Side-chain swaps in a nanobody against an MCM AAA-lid domain-containing protein

The target was a tetrapod MCM AAA-lid domain-containing protein, possibly a single domain of it.

Target sequence: MSATARKRKEELAQALKKLIQSKGKTPALKYQQLFEDLRAQSDSAITKDMFDEALHALADEDYLTVTGKTVRLL

Starting nanobody: QVQLVESGGGLVQAGGSLRLSCAASGSISSILNMGWYRQAPGKQRDFLAVIFSDGTLEYADSVKGRFTISRDNAKNTAYLQMNSLKVEDTAVYYCAARFESNPGIRYWGQGTQVTVSS

Here is the predicted structure of the unmutated complex.
Amino acid sequence: MSATARKRKEELAQALKKLIQSKGKTPALKYQQLFEDLRAQSDSAITKDMFDEALHALADEDYLTVTGKTVRLL
Amino acid sequence: QVQLVESGGGLVQAGGSLRLSCAASGSISSILNMGWYRQAPGKQRDFLAVIFSDGTLEYADSVKGRFTISRDNAKNTAYLQMNSLKVEDTAVYYCAARFESNPGIRYWGQGTQVTVSS
């Protein structure tokens, strides 16, 4: 993975983290709504694969869990 | 202004059981979730279990079937029942929680040592 690709992935994961935090006290967030919201905030096209990768990265660091279509902040 | 305090750690033989408690105190708003993590020397902190405000439970695969999380909302306390303990369960166990007043911050307890001897 190139340094530019790694930086872009880290930036998208940080943007997703901030988006999730802005949802406040909601215990369960809808996957599709998060995806659409992140796309709406971005100047670049965000694919489903890019979103899934960012989501997986946050899950790997125990920031959130994903079960079915539901995302929960840990 | 918020404090999490773990208790119930100690020395136990392999195959034994322990029950950990985590009490939240101070200026507590509604609890969004409470969870348990552990860290063995030289390792990263690992997620174990969490209970969410809607009652949903999540467990790490490594502890499913052996560990059970529960809570007592009246006491603002979460529990971790640990059964069939193994030497590899030896670690410092941490409680963590998120609160409605500051949902972007995960608060941590001081940790309690669990040592499993063969």
């Amino acid at each position: 993975m190139s340094a530019t690709a790694r930086k872009r992935k880290e930036e998208l994961a940080q943007a997703l983290k901030k988006l999730i935090q802005s949802k406040g006290k909601t215990p369960a967030l809808k996957y599709q709504q998060l995806f659409e919201d992140l796309r709406a905030q971005s100047d670049s096209a965000i694919t489903k694969d890019m979103f899934d990768e960012a989501l997986h990265a946050l899950a790997d660091e125990d920031y959130l869990t994903v079960t079915g279509k539901t995302v929960r902040l840990l | 202004q918020v404090q999490l305090v773990e208790s119930g750690g100690g020395l136990v033989q392999a195959g034994g059981s322990l029950r950990l408690s985590c009490a939240a105190s101070g200026s507590i708003s509604s609890i969004l979730n409470m969870g348990w993590y552990r860290q063995a020397p030289g390792k990263q902190r690992d997620f174990l279990a969490v209970i969410f405000s809607d009652g949903t439970l999540e467990y790490a695969d490594s502890v499913k079937g052996r560990f059970t999380i529960s809570r007592d909302n009246a006491k603002n306390t979460a529990y971790l029942q640990m059964n069939s303990l193994k030497v590899e369960d030896t670690a410092v166990y941490y409680c963590a929680a998120r609160f409605e007043s500051n949902p972007g911050i995960r608060y941590w307890g001081q940790g309690t040592q669990v040592t499993v001897s063969s």

The site comprised the target's G24–A28 loop, nearby helical Q21, loop residues D62 and Y63, strand residues T65, T67, R72 and L73, and the terminal L74. Numbering is sequential along each chain and follows no antibody scheme; residues below belong to the binder unless assigned to the target. All structures and binding outcomes were computed predictions, not measurements. Each design was made from, and compared with, the best so far (the incumbent), initially the starting nanobody.

(1) For E100->Q + R106->I, the predicted binding verdict was strongly unfavorable. In the incumbent's CDR3, E100 lay against target K25, while R106 hydrogen-bonded to the backbone of target D62 and L74 and rested against L74. An isoleucine side chain cannot donate such bonds, a possible cause, but the variant could not be placed reliably.

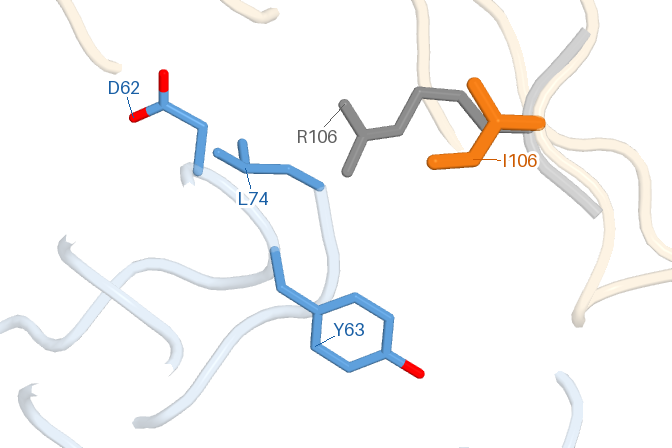
R106->I is overlaid on the earlier pose near target D62, Y63 and L74, with the old side chain gray, the new one orange and target residues blue. In every panel, a dashed line is a polar contact in that particular model; only those that persist from model to model count as bonds in the text.

(2) What L32->Y + S101->A did to predicted binding was weaken it. In CDR1, L32 had only grazed target K25, whereas Y32 lay against target P27 and L73 and hydrogen-bonded to their backbone. Position 101 made no stable contact in either form. F52 also reached target L73, but packing of E100 against target K25 and of R106 against target L74 disappeared, perhaps outweighing the gains.

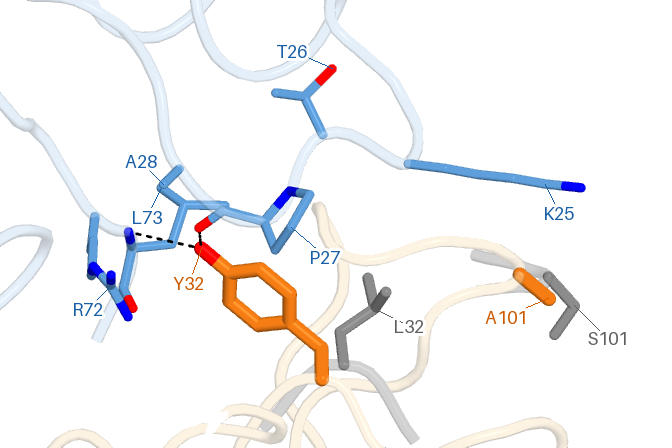
L32->Y + S101->A is shown with target K25–A28, R72 and L73.

(3) The F52->E + E100->W variant lost much of its predicted affinity. No dependable pose emerged. F52 in CDR2 had rested against target R72, and E100 against target K25. Removing an aromatic face from the arginine, or replacing an acid with a bulky ring beside the lysine, could have been responsible.

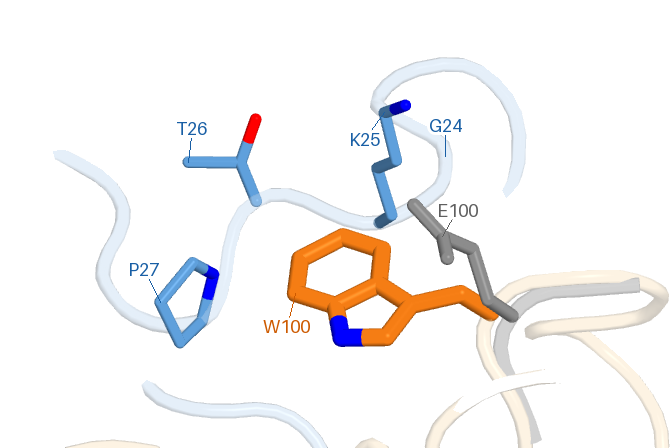
E100->W is overlaid on the earlier pose beside target G24–P27.

(4) The computed effect of R98->V + R106->V on binding was severely detrimental. R98 in CDR3 had contacted target L73 and L74 and, like R106, hydrogen-bonded to the L74 backbone. The variant's placement was uncertain, but short, nonpolar valines presumably lacked the reach and hydrogen-bond donors to hold the end of the target chain.

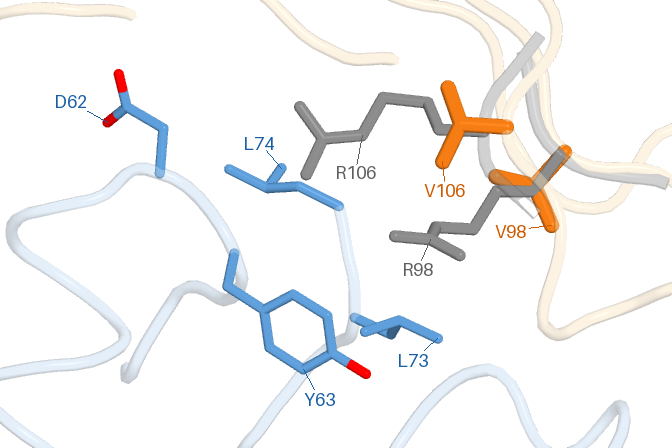
R98->V + R106->V is overlaid on the earlier pose near target D62, Y63, L73 and L74.

(5) For R98->W + R106->Y, the modelled verdict was strongly unfavorable. Again no reliable complex was obtained. Large aromatic side chains did not stand in for the arginines around target L74, suggesting that charge or hydrogen-bond geometry mattered beyond bulk.

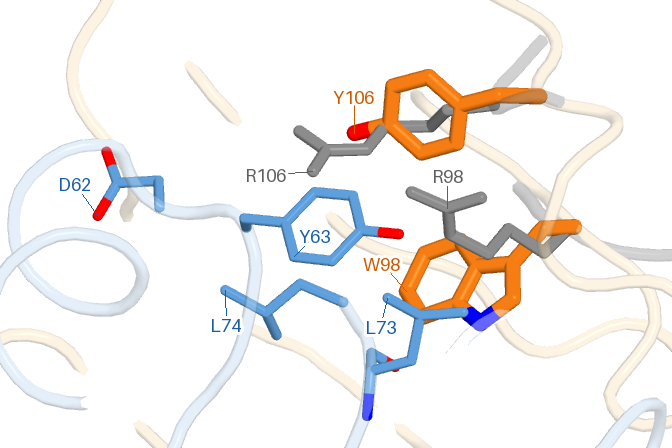
R98->W + R106->Y is overlaid on the earlier pose near target D62, Y63, L73 and L74.

(6) What N33->L + R106->K did to computed binding was weaken it. In CDR1, the hydrogen bond from N33 to the target L73 backbone gave way to nonpolar contact with target L74. K106 kept the positive charge but only brushed target D62 and L74, suggesting that charge alone could not preserve arginine's backbone bonds.

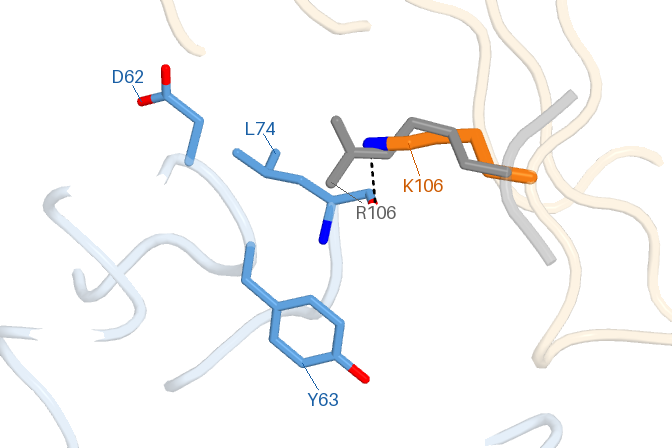
R106->K is shown with target D62, Y63 and L74.

(7) The G104->T + R106->M variant suffered a large loss of predicted affinity. T104 in CDR3 settled against target Q21, which glycine had scarcely reached, but M106 lacked the arginine's hydrogen bonds and only skimmed target L74. E100 and P103 also lost their respective contacts with target K25 and G24, suggesting a wider loosening of CDR3.

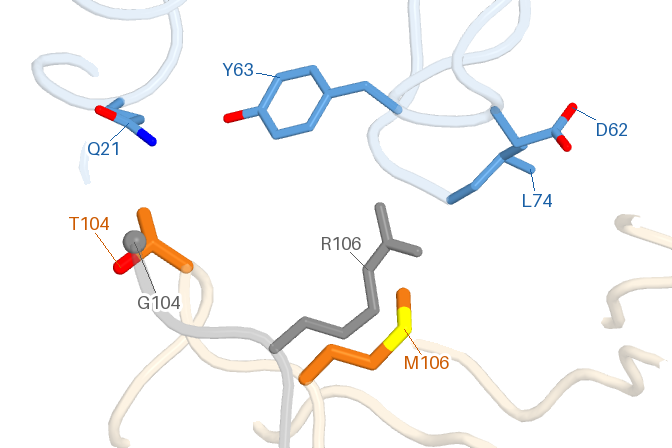
G104->T + R106->M is shown with target Q21, D62, Y63 and L74.

(8) The predicted effect of N33->M + E58->K on binding was highly detrimental. M33 contacted target L74 instead of bonding to the target L73 backbone, and in CDR2, K58 lay against target T65 instead of bonding to target T67. New packing arose at L32, F52 and P103, while some was lost at T56, R98 and E100. The rearranged contacts apparently did not repay the missing hydrogen bonds.

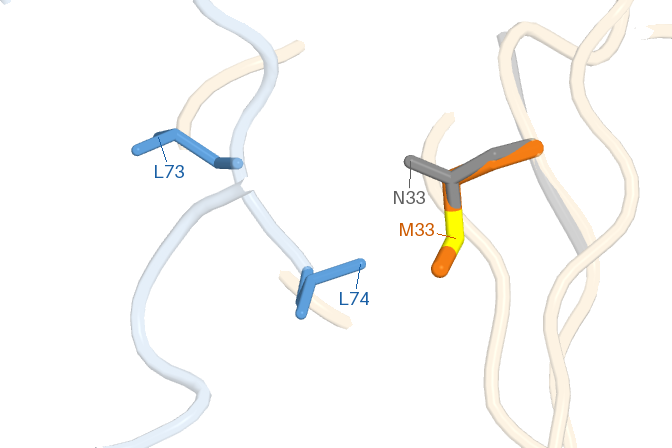
N33->M is shown near target L73 and L74, with the old binder overlaid on the new pose.

(9) For E58->I + P103->V, the predicted binding verdict was favorable, and this design became the incumbent. I58 gave up the hydrogen bond to target T67 and only grazed target T65, T67 and R72. V103 lay against target G24, as proline had. These contacts did not explain the gain; removing a partly buried charge or freeing the CDR3 backbone might have contributed.

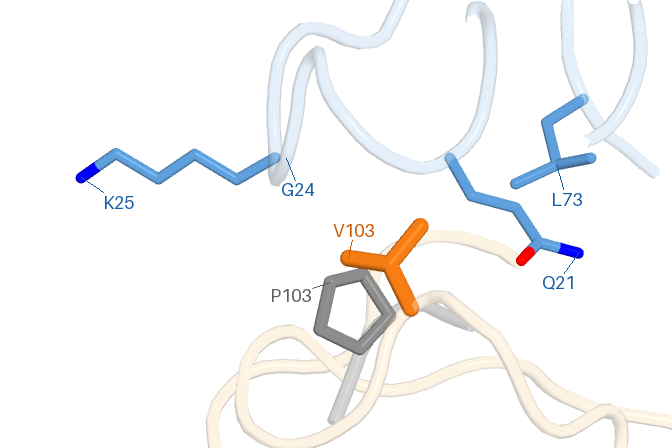
P103->V is shown with target Q21, G24, K25 and L73.

(10) What N33->M + T56->R did to modelled binding was weaken it sharply. The variant had no trustworthy pose. T56 in CDR2 had touched and hydrogen-bonded to target R72, so an arginine there may have introduced charge repulsion. Methionine also lacked the amide with which N33 could bond to the target L73 backbone.

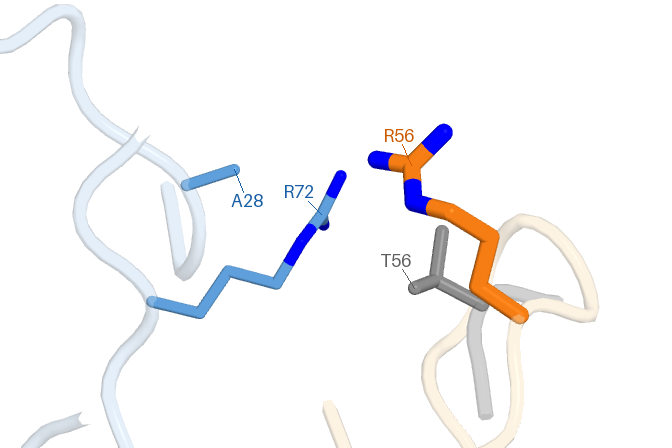
T56->R is shown with target A28 and R72.

(11) The I58->L + R106->L variant lost predicted affinity. L58 made fuller contact with target T65, and F52 reached target L74, but L106 hardly met L74 and formed no bonds to the target backbone. As in design 7, added packing elsewhere seemed insufficient to offset removing the arginine.

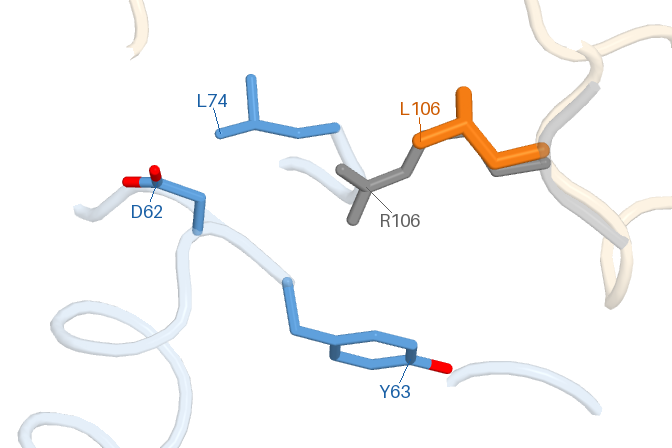
R106->L is shown with target D62, Y63 and L74.

(12) The computed effect of L32->W + R98->W on binding was severely detrimental. The binder adopted a different pose. L32 had rested against target K25 in the incumbent, but W32 found no lasting partner. W98 left target L73 and L74 to contact and hydrogen-bond with target Q21. The rings may have been too large for the original arrangement.

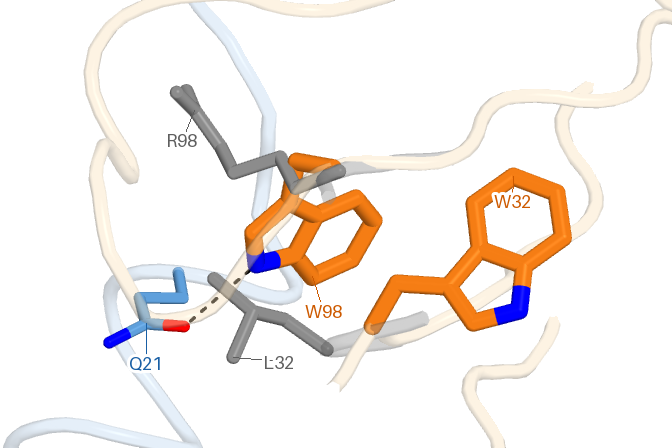
L32->W + R98->W is shown with target Q21, with the old binder overlaid on the new pose.

(13) For F52->Q + V103->L, the modelled verdict was unfavorable. Q52 exchanged contact with target R72 for contact with target P27 and a bond to the target L73 backbone. L103 kept target G24 and added L73. Contacts at L32 and I58 also shifted, and V50 and R98 no longer packed against target L74, a possible cost of the rearrangement.

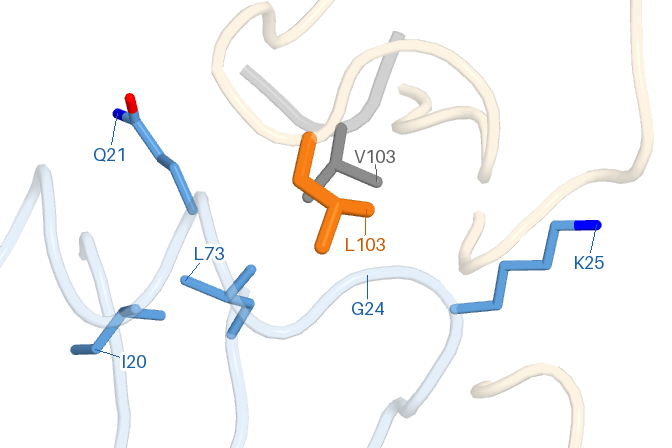
V103->L is shown with target I20, Q21, G24, K25 and L73.

(14) What N33->W + G104->S did to predicted binding was weaken it greatly. Yet W33 retained a hydrogen bond to the target L73 backbone and added contact with target L74, while S104, like glycine, only brushed target Q21. The contacts left this loss unexplained.

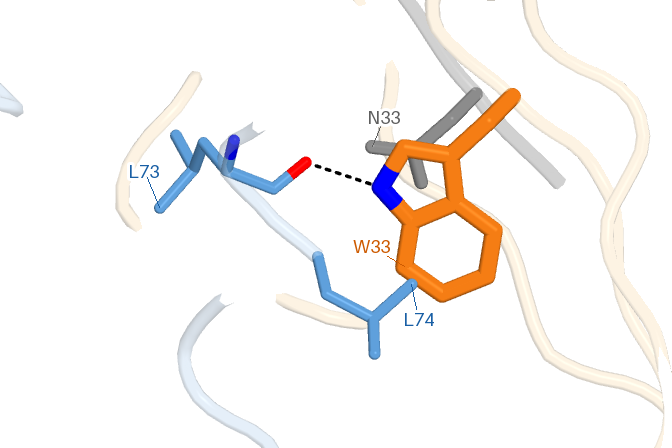
N33->W is shown with target L73 and L74.

(15) The I58->D + G104->D variant lost computed affinity. Both positions had made only marginal contact; now D58 hydrogen-bonded to target T65 and D104 lay against target Q21. Stripping water from carboxylates beside uncharged partners may have cost more than these contacts returned.

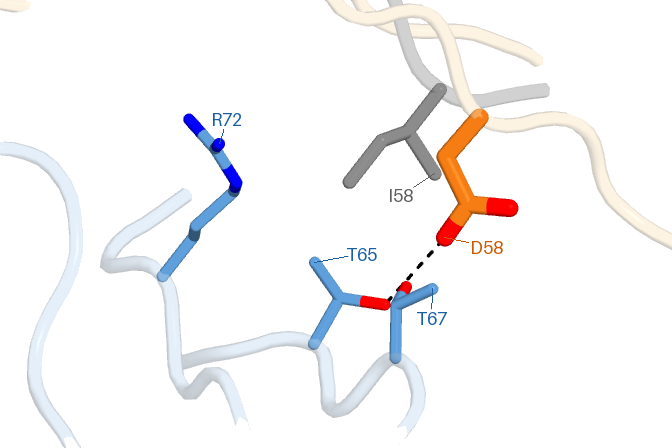
I58->D is shown with target T65, T67 and R72.

(16) The predicted effect of T56->W + R106->F on binding was highly detrimental. The binder could not be positioned with confidence. Phenylalanine could not reproduce the bonds to the backbone of target D62 and L74, and tryptophan may have crowded target R72, the former partner of T56.

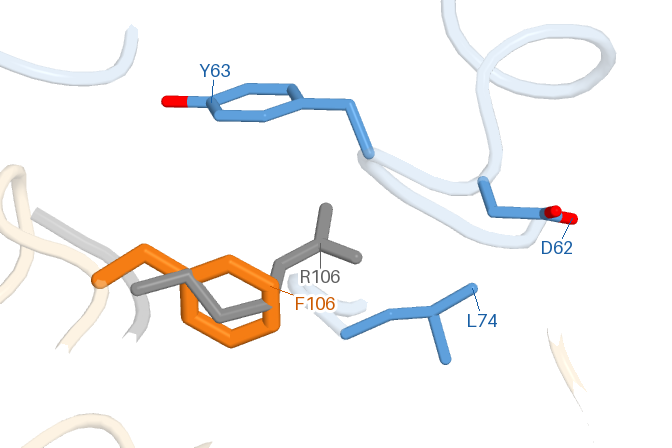
R106->F is shown with target D62, Y63 and L74.

(17) For L32->Y + T56->V, the computed binding verdict was favorable, and both swaps joined the incumbent. Y32 kept leucine's contact with target K25 and extended across target P27 and L73. V56, similar in shape to threonine, stayed against target R72 without the hydrogen bond. F52 gained target P27 and L73, and V103 gained target Q21, so broader packing plausibly helped. Because L32->Y had also appeared in the unsuccessful design 2, with another partner swap and background, tyrosine alone could not be credited.

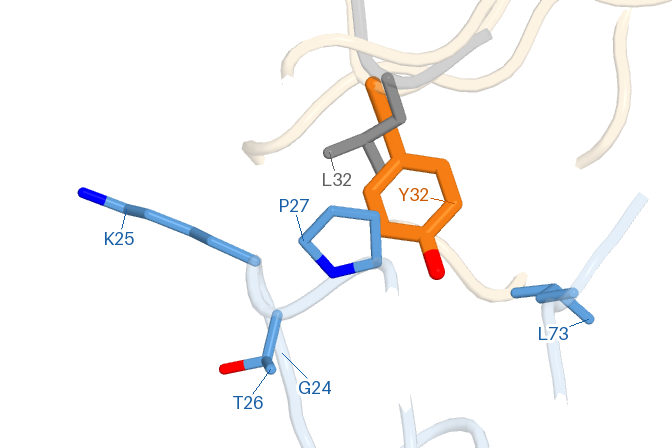
L32->Y is shown with target G24–P27 and L73.

(18) What Y32->R + D54->T did to modelled binding was weaken it sharply, and the incumbent stood. No reliable pose was found. D54 in CDR2 had touched target P27 and formed a salt bridge with target R72, which neutral threonine could not replace. R32 may also have sacrificed the tyrosine's packing while bringing positive charge near target K25.

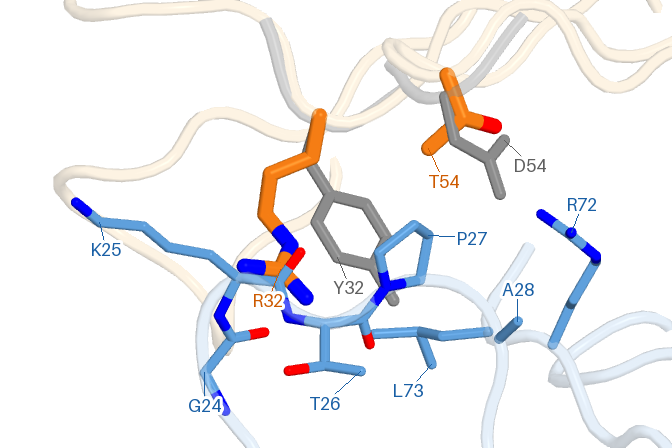
Y32->R + D54->T is overlaid on the earlier pose near target G24–A28, R72 and L73.

Design 17 was the best overall, carrying L32->Y + T56->V + E58->I + P103->V. Its predicted binding was far better than that of the starting nanobody, and its interface was modelled with confidence.

Final nanobody: QVQLVESGGGLVQAGGSLRLSCAASGSISSIYNMGWYRQAPGKQRDFLAVIFSDGVLIYADSVKGRFTISRDNAKNTAYLQMNSLKVEDTAVYYCAARFESNVGIRYWGQGTQVTVSS

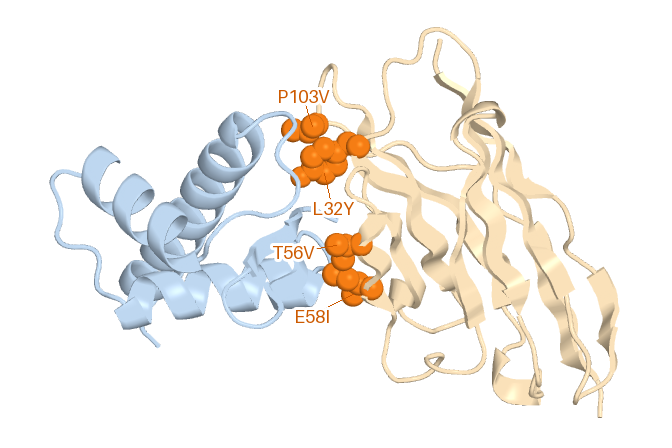
The final complex is shown with the target pale blue, the binder pale orange and the side chains that differ from the start as orange spheres.

Since swaps always came in pairs, preferences at single positions remained inferences. The predictions favored a binder that held the end of the target chain through its backbone, with N33 bonded to target L73, R98 to target L74, and R106 to target D62 and L74. Framework F47 and CDR2 V50 supplied nonpolar contact with target L74. Every design replacing N33 or either arginine fared worse, even with lysine at 106.

Around this core, the predictions favored aromatic Y32 and F52 over target P27 and L73, acidic D54 and compact V56 beside target R72, and E100 beside target K25. They also favored uncharged I58 at the edge together with V103 against target Q21, G24 and L73, and retention of glycine at 104. They disfavored designs with tryptophan at the interface, with new positive charge at 32, 56 or 58, or with extra packing gained at the expense of the core hydrogen bonds to the target backbone.